Designing a nanobody against CutA

The target is the divalent-cation tolerance protein CutA from Insolitispirillum peregrinum.

Target sequence: MSRQTETDVQILYCTAADQQQALAIGQSLVDARLAACVNILGPMTSIYRWEDKTETSVEVAFIVKTTTECVDLAISLIKNMHSYELPCIVTVPVSGGCGDFLSWIRQSVAR

Starting nanobody, numbered sequentially along the chain: EVQLVESGGGLVQAGGSLRLSCVASGISLKNQLLAWYRQPPGNERDWVATILDGLTRYADSVKGRFTVSRDNAKNTLYLQMNSLEPEDTATYYCWDVQNNIWGQGTLVTVSS

Here is the predicted structure of the unmutated complex.
């Protein structure tokens, strides 16, 4: 079966209420070696429905680069540190990329 | 004052077991990302195990031999070390990652 089209590298797409929260979460993830790096993309406009109304707010997006083995703990840490009860945390499997960069991610997390 | 205090280290023969404890005071360990690290003589600190809310990860060198656990009622983090090898000789530290607080360490010596 040749269904393996993905690496063991994962990207988490996440949002935070503000820059300070994103920095604190990102620092903890990297320090704990649950992520190789965290990219904070800066402020963004979010549009969503909440309690039957369409709302707009400013949030901060950030990206976590890690491995499949670290994902569960990384998600749990992000939830734990987050101010929202329902934070945006979604995984995106990485199908490939620059081999040296993927190897760097693997070597940067706790193994 | 906030402190993490390790205990349970000592001299043990290869193949033996020890249980390390890390007792927190001044903070609650509940909902904290906690880790064990070890520093072999003359070397840098190496990651051993991590726990948050029942989720655990272990370094490859200790998988199947070491178990990390937490007792929230006693505010204590544990490391059960079985089938010890001389290469496990190190000072063992507990770490509360989110608060960035380390314990003082407890020495484990494994004789051959």
């Amino acid at each position: 079966m040749s269904r393996q089209t993905e690496t063991d590298v994962q990207i988490l797409y996440c949002t935070a209420a503000d820059q300070q929260q994103a920095l604190a979460i990102g620092q903890s993830l990297v320090d704990a070696r649950l992520a190789a790096c965290v990219n904070i993309l800066g402020p963004m406009t979010s549009i969503y429905r909440w309690e039957d109304k369409t709302e707009t707010s400013v949030e901060v997006a950030f990206i976590v680069k890690t491995t499949t083995e670290c994902v569960d703990l990384a998600i749990s840490l992000i939830k734990n540190m987050h101010s929202y009860e329902l934070p945006c945390i979604v995984t995106v499997p990485v199908s490939g990329g620059c081999g040296d960069f993927l190897s760097w991610i693997r070597q940067s997390v706790a193994r | 004052e906030v402190q993490l205090v390790e205990s349970g280290g000592g001299l043990v023969q290869a193949g033996g077991s020890l249980r390390l404890s890390c007792v927190a005071s001044g903070i609650s360990l509940k909902n904290q990302l906690l880790a064990w690290y070890r520093q072999p003589p003359g070397n840098e600190r190496d990651w051993v195990a991590t726990i948050l809310d029942g989720l655990t990860r272990y370094a490859d060198s200790v998988k199947g031999r070491f178990t990390v656990s937490r007792d929230n009622a006693k505010n204590t983090l544990y490391l059960q070390m079985n089938s010890l090898e001389p290469e496990d000789t190190a000072t063992y530290y507990c770490w509360d990652v989110q608060n960035n607080i380390w314990g003082q360490g407890t020495l484990v010596t494994v004789s051959s």

All structures and effects on binding described here are computed estimates, untested by experiment.

1. The first mutant has tyrosine in place of Leu33 in CDR1 and isoleucine in place of Leu52 in CDR2. Its affinity probably sinks far below that of the starting design. Originally, Leu33 rests against target Leu34 and Leu77, and Leu52 against target Ser76 and Leu77. The mutant cannot be placed reliably on the target, so its contacts are unknown. Added bulk or altered branching may spoil this hydrophobic fit.

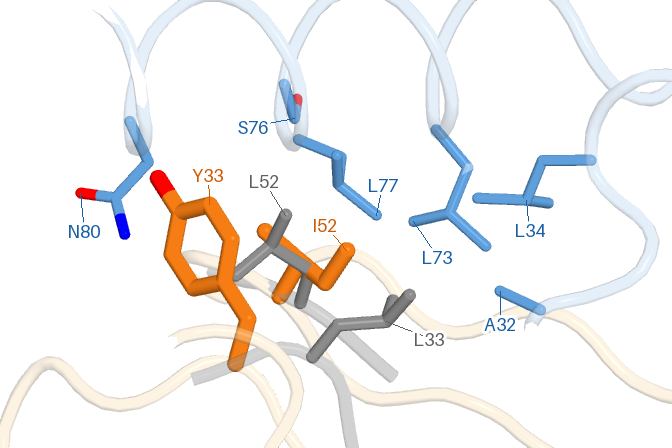
Tyrosine in place of Leu33 and isoleucine in place of Leu52 near target Leu34, Ser76 and Leu77, with old side chains gray, new ones orange and target residues blue. Each close-up shows one of several predicted models, with close polar atoms joined by dashes; the text counts only contacts that most of the models share.

2. There is reason to expect that histidine in place of Leu52, with lysine in place of Arg57 in CDR2, makes binding much weaker. Arg57 forms a salt bridge with target Glu69, hydrogen-bonds to the backbone at Glu69 and Ala110, and lies against Cys70 and Leu73. No dependable binding arrangement emerges for the mutant. Lysine keeps the charge but lacks arginine's broad hydrogen-bonding group, while histidine brings polarity to a leucine contact. Either could be responsible.

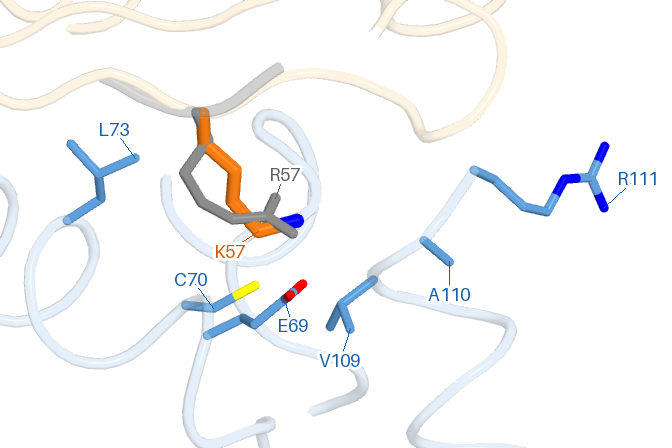
Lysine in place of Arg57, near target Glu69, Cys70, Leu73 and Ala110.

3. Two replacements are made: glutamine in place of Leu33 and lysine in place of Tyr58 in CDR2. The predicted outcome for binding is a steep decline. Tyr58 only grazes target Arg111, whereas Leu33 meets two target leucines. The mutant's position is unresolved, but a polar amide may suit those leucines poorly, and lysine could add repulsion near Arg111.

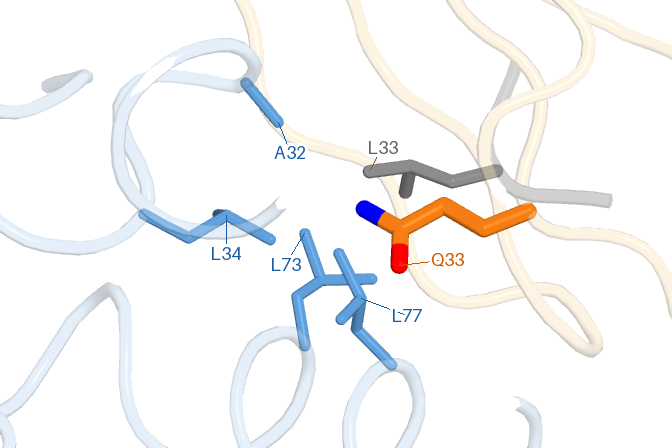
Glutamine in place of Leu33, near target Leu34 and Leu77.

4. With tyrosine in place of Ile51 in CDR2 and glutamine in place of Arg57, affinity probably falls below that of the best design so far, still the starting nanobody. Ile51 brushes target Leu73, and the tyrosine finds no lasting contact. Gln57 keeps the contact with target Leu73 and the hydrogen bond to the Ala110 backbone, but loses Glu69 and Cys70. A shorter, neutral side chain seems to do only part of arginine's job.

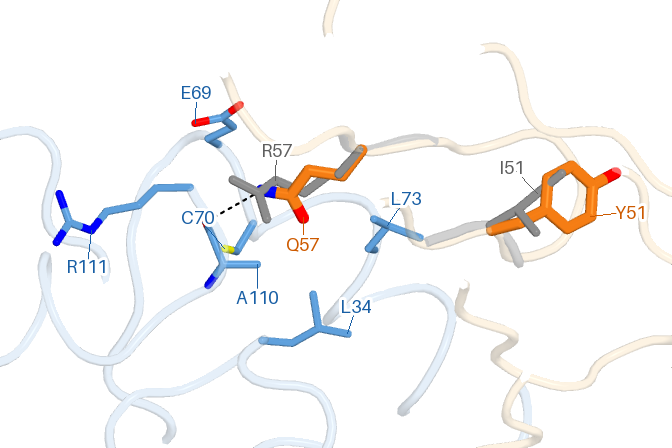
Glutamine in place of Arg57 and tyrosine in place of Ile51, near target Glu69, Cys70, Leu73 and Ala110.

5. Serine in place of Leu52, with phenylalanine in place of Val97 in CDR3, is expected to make binding much weaker. Val97 sits against Ala32 on a target helix. Modelling gives no trustworthy complex for this mutant. Serine may leave a gap beside target Leu77, and a rigid ring may be too bulky beside Ala32.

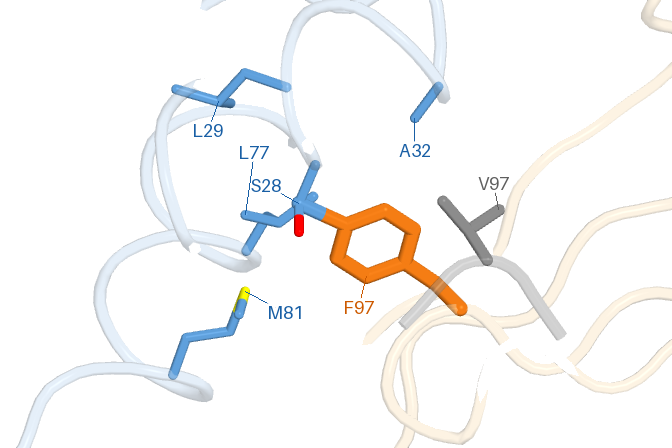
Phenylalanine in place of Val97, near target Ser28, Ala32 and Leu77.

6. The binder receives glutamine in place of Thr50 in CDR2 and serine in place of Tyr58. The predicted outcome is an improvement in binding. Thr50 hardly reaches target Leu73, but the longer Gln50 lies against Leu34 and Leu73 and hydrogen-bonds to the Ala32 backbone. Ser58 stays marginal, skimming target Glu69. Binder Arg57 gives up its salt bridge and backbone bond with Glu69 and gains bonds to the target backbone at Arg33 and Val109. Framework Trp47 picks up target Arg33, while binder Leu33 loses Leu34. Glutamine's reach is a plausible explanation, though the replacements are not tested separately. Both carry forward into the new best design so far.

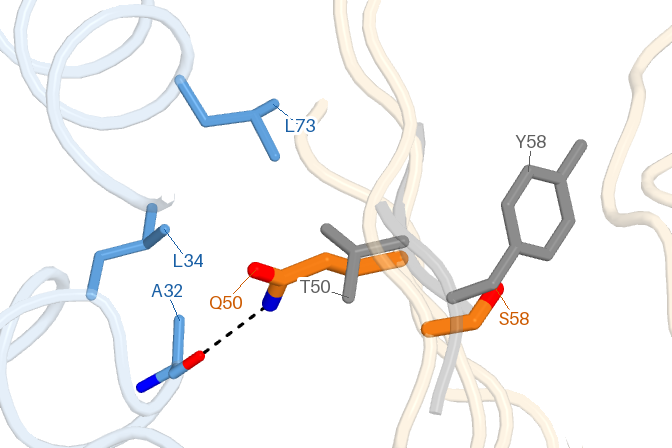
The mutant with glutamine in place of Thr50 and serine in place of Tyr58, near target Ala32, Leu34 and Leu73.

7. With serine in place of both Arg57 and CDR3's Gln98, affinity probably drops far below that of the best design so far. In that design, Arg57 bonds to the target backbone and lies along Glu69, Cys70 and Leu73, while Gln98 rests on target Leu77 and Met81. The mutant has no clear placement. Serine can form hydrogen bonds, but is presumably too short to span these distances.

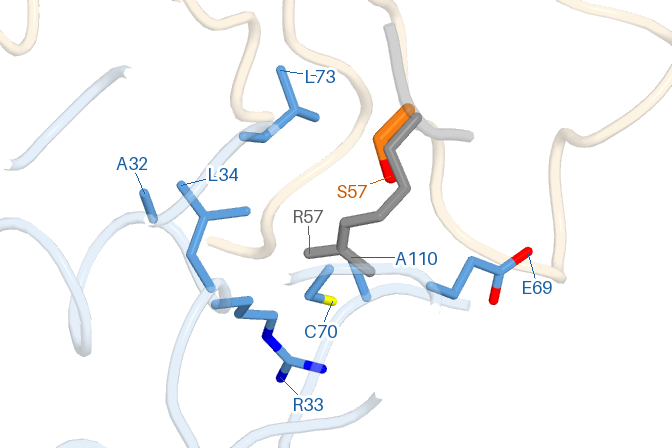
Serine in place of Arg57, near target Arg33, Glu69, Cys70 and Leu73.

8. There is reason to expect that glycine in place of Thr56 in CDR2, with leucine in place of Val97, makes binding stronger. Val97 now touches target Ser28 and Ala32; leucine keeps both and extends to Asp31 and Leu77. Thr56 has only a glancing contact with target Leu73, and glycine has no steady one. Binder Leu33 gains target Ala32, Trp47 loses Arg33, and Arg57 switches its backbone partners back to Glu69 and Ala110. Leucine may fill the space between the target helices better, although glycine's flexibility could also contribute. Both replacements join those of mutant 6 in the best design so far.

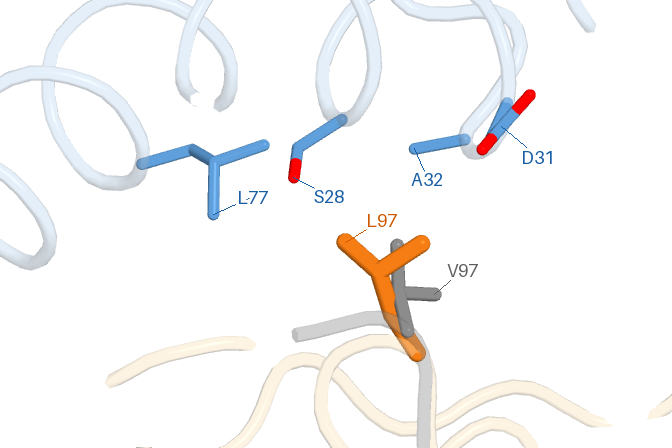
Leucine in place of Val97, near target Ser28, Asp31, Ala32 and Leu77.

9. Next come serine in place of Asn31 in CDR1 and histidine in place of Leu52. Binding is predicted to decline sharply. Asn31 hydrogen-bonds to target Asn80 through its own backbone, which serine could in principle do too. With no credible model of the complex, the cause is uncertain, but histidine again removes the leucine that covers target Ser76 and Leu77.

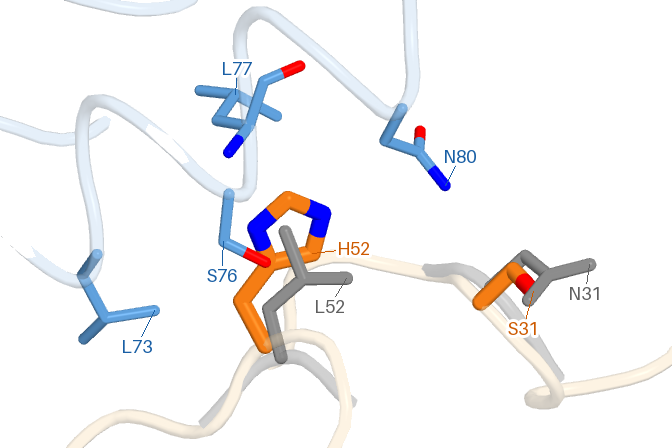
Histidine in place of Leu52 and serine in place of Asn31, laid onto the earlier design's pose near target Ser76, Leu77 and Asn80.

10. The mutant with valine in place of Leu33 and tryptophan in place of Gln50 probably binds far more weakly than the best design so far. There, Leu33 touches target Ala32 and Leu77, and Gln50 bonds to the Ala32 backbone beside Leu34 and Leu73. The mutant settles into no convincing position. Valine may fall short of its partners, while tryptophan may crowd the space that a slender glutamine fits.

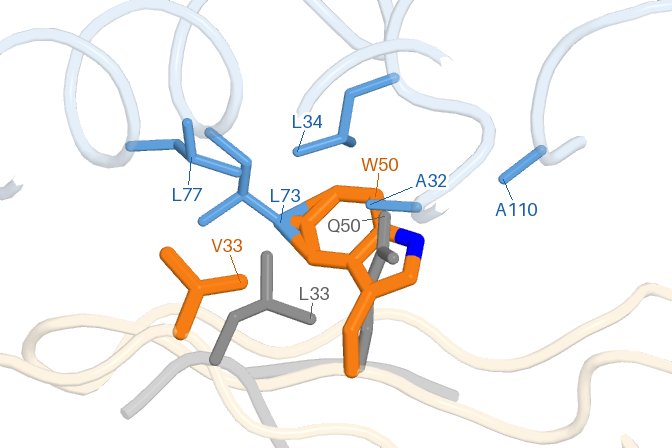
Tryptophan in place of Gln50 and valine in place of Leu33, near target Ala32, Leu34, Leu73 and Leu77.

11. Threonine in place of Asn31, with isoleucine in place of Leu55 in CDR2, is expected to weaken binding greatly. Leu55 lies against Asp72 and Leu73 on a target helix, and Asn31 meets target Asn80. The mutant's contacts cannot be determined. Both new residues branch close to the backbone, which might disturb the loops, so even a conservative-looking replacement can carry risk.

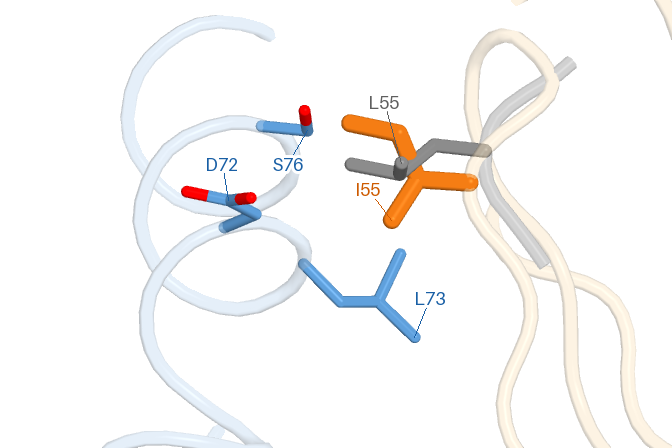
Isoleucine in place of Leu55, near target Asp72, Leu73 and Ser76.

12. The replacements here are tyrosine in place of Leu33 and serine in place of Arg57. The computed outcome is a large decline in binding. Tyr33 touches target Ala32 and bonds to its backbone, but loses Leu77. Ser57 retains only a faint contact with target Leu73, without arginine's backbone bonds. Binder Gln50 also loses its Ala32 bond and Leu34 contact, and framework Lys63 loses a salt bridge to target Glu69. The new hydrogen bond apparently cannot offset these losses.

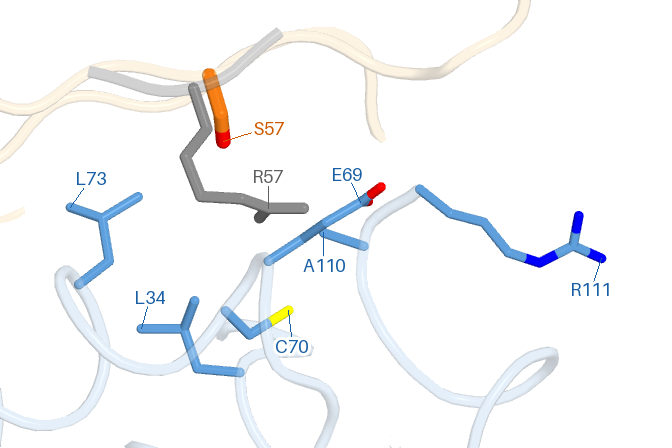
Serine in place of Arg57, near target Glu69, Cys70, Leu73 and Ala110.

13. With aspartate in place of Asn31 and glycine in place of Asp53 in CDR2, affinity probably sinks far below that of the best design so far. Asn31 offers only its backbone bond to target Asn80, and Asp53 just skims target Ser76. No reliable complex is obtained, and these modest contacts do not explain the result. An effect on loop shape is possible.

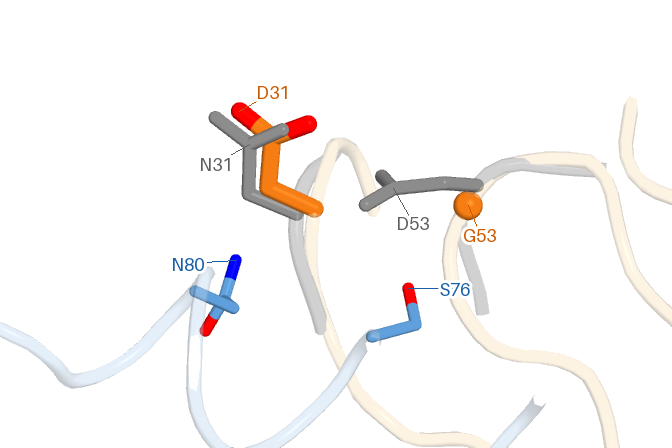
Aspartate in place of Asn31 and glycine in place of Asp53, laid onto the earlier design's pose near target Ser76 and Asn80.

14. There is reason to expect that tyrosine in place of Ile51, with tryptophan in place of Leu97, makes binding much weaker. Position 51 stays at the fringe of target Leu73. Trp97 keeps target Ser28, Asp31 and Ala32 but loses Leu77. Binder Asp53 gains a hydrogen bond to target Asn80, yet Leu33 loses Ala32, Gln50 loses Leu73, and Arg57 loses its bond to the Glu69 backbone. Extra bulk may shift the binder off its close fit.

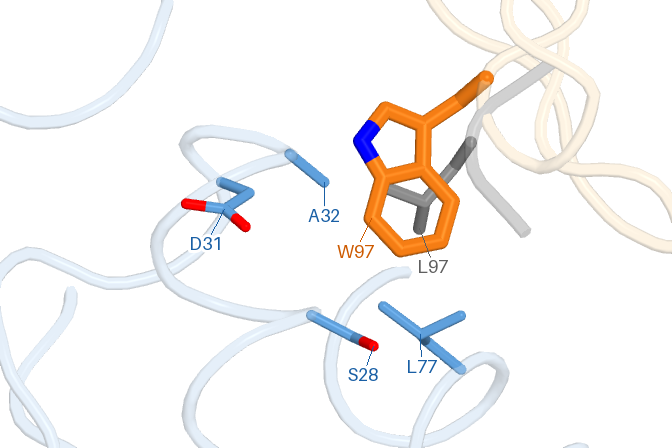
Tryptophan in place of Leu97, near target Ser28, Asp31, Ala32 and Leu77.

15. The binder takes tyrosine in place of Leu55 and glutamine in place of Arg57. The predicted outcome is a steep decline in binding. Tyr55 preserves the contacts with target Asp72 and Leu73, but Gln57 keeps only Leu73 and makes neither backbone bond. Binder Gln50 loses target Leu34 and Leu73. Trp47 gains target Arg33 and framework Asp60 forms a backbone-to-backbone bond with target Arg111, but these additions seem unable to compensate.

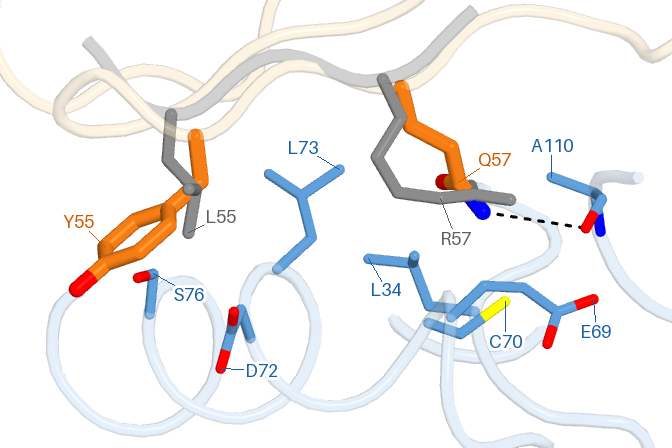
Glutamine in place of Arg57 and tyrosine in place of Leu55, near target Glu69, Asp72, Leu73 and Ala110.

16. With isoleucine in place of Leu52 and arginine in place of Leu55, affinity probably falls far below that of the best design so far. The two leucines cover target Asp72, Leu73, Ser76 and Leu77, and the mutant yields no dependable arrangement. Arginine could in principle pair with Asp72, but this stretch of helix may depend more on hydrophobic shape than on charge.

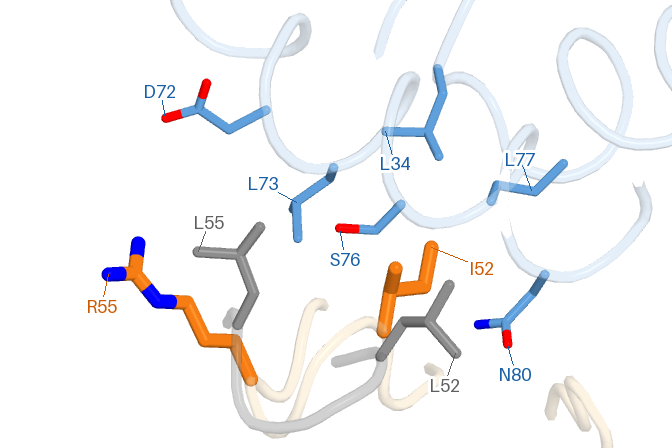
Isoleucine in place of Leu52 and arginine in place of Leu55, near target Asp72, Leu73, Ser76 and Leu77.

The best design overall is mutant 8, which differs from the start by Gln50, Gly56, Ser58 and Leu97. It is predicted to bind better than the starting nanobody, with moderate confidence in the modelled interface.

Final sequence: EVQLVESGGGLVQAGGSLRLSCVASGISLKNQLLAWYRQPPGNERDWVAQILDGLGRSADSVKGRFTVSRDNAKNTLYLQMNSLEPEDTATYYCWDLQNNIWGQGTLVTVSS

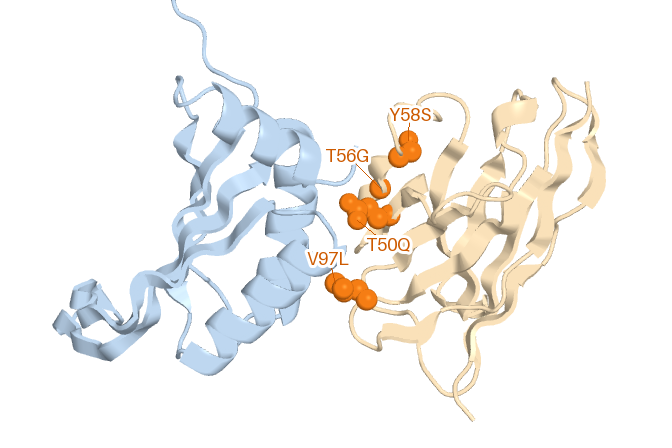
The whole final complex, with the target pale blue, the binder pale orange and the side chains that differ from the start as orange spheres.

The predictions favor a binder that covers the target's Ala32, Leu34, Leu73 and Leu77 with medium-sized side chains and hydrogen-bonds to the nearby backbone. That means leucine at binder positions 33, 52, 55 and 97, glutamine at 50 reaching the Ala32 backbone, and arginine at 57 bridging the backbone at Glu69 and Ala110. Arginine's reach and hydrogen bonding appear more important than its salt bridge, which the best design lacks.

Around this core, binder Trp47 rests on target Ala110 and Arg111, Trp95 on Asp31 and Ala32, and Asn31 and Gln98 bond to Asn80. Binder Lys63 pairs with target Glu69, although binder Asp60 puts a like charge nearby. Small residues are tolerated at 56 and 58.

The predictions disfavor aromatic rings at 33, 50, 51, 55 and 97, polar or differently branched substitutes for the leucines, and every tested replacement of Asn31 or Arg57. Because all replacements come in pairs, these preferences are inferences, best supported at positions 33, 52 and 57, where several different substitutes accompany weaker predicted binding.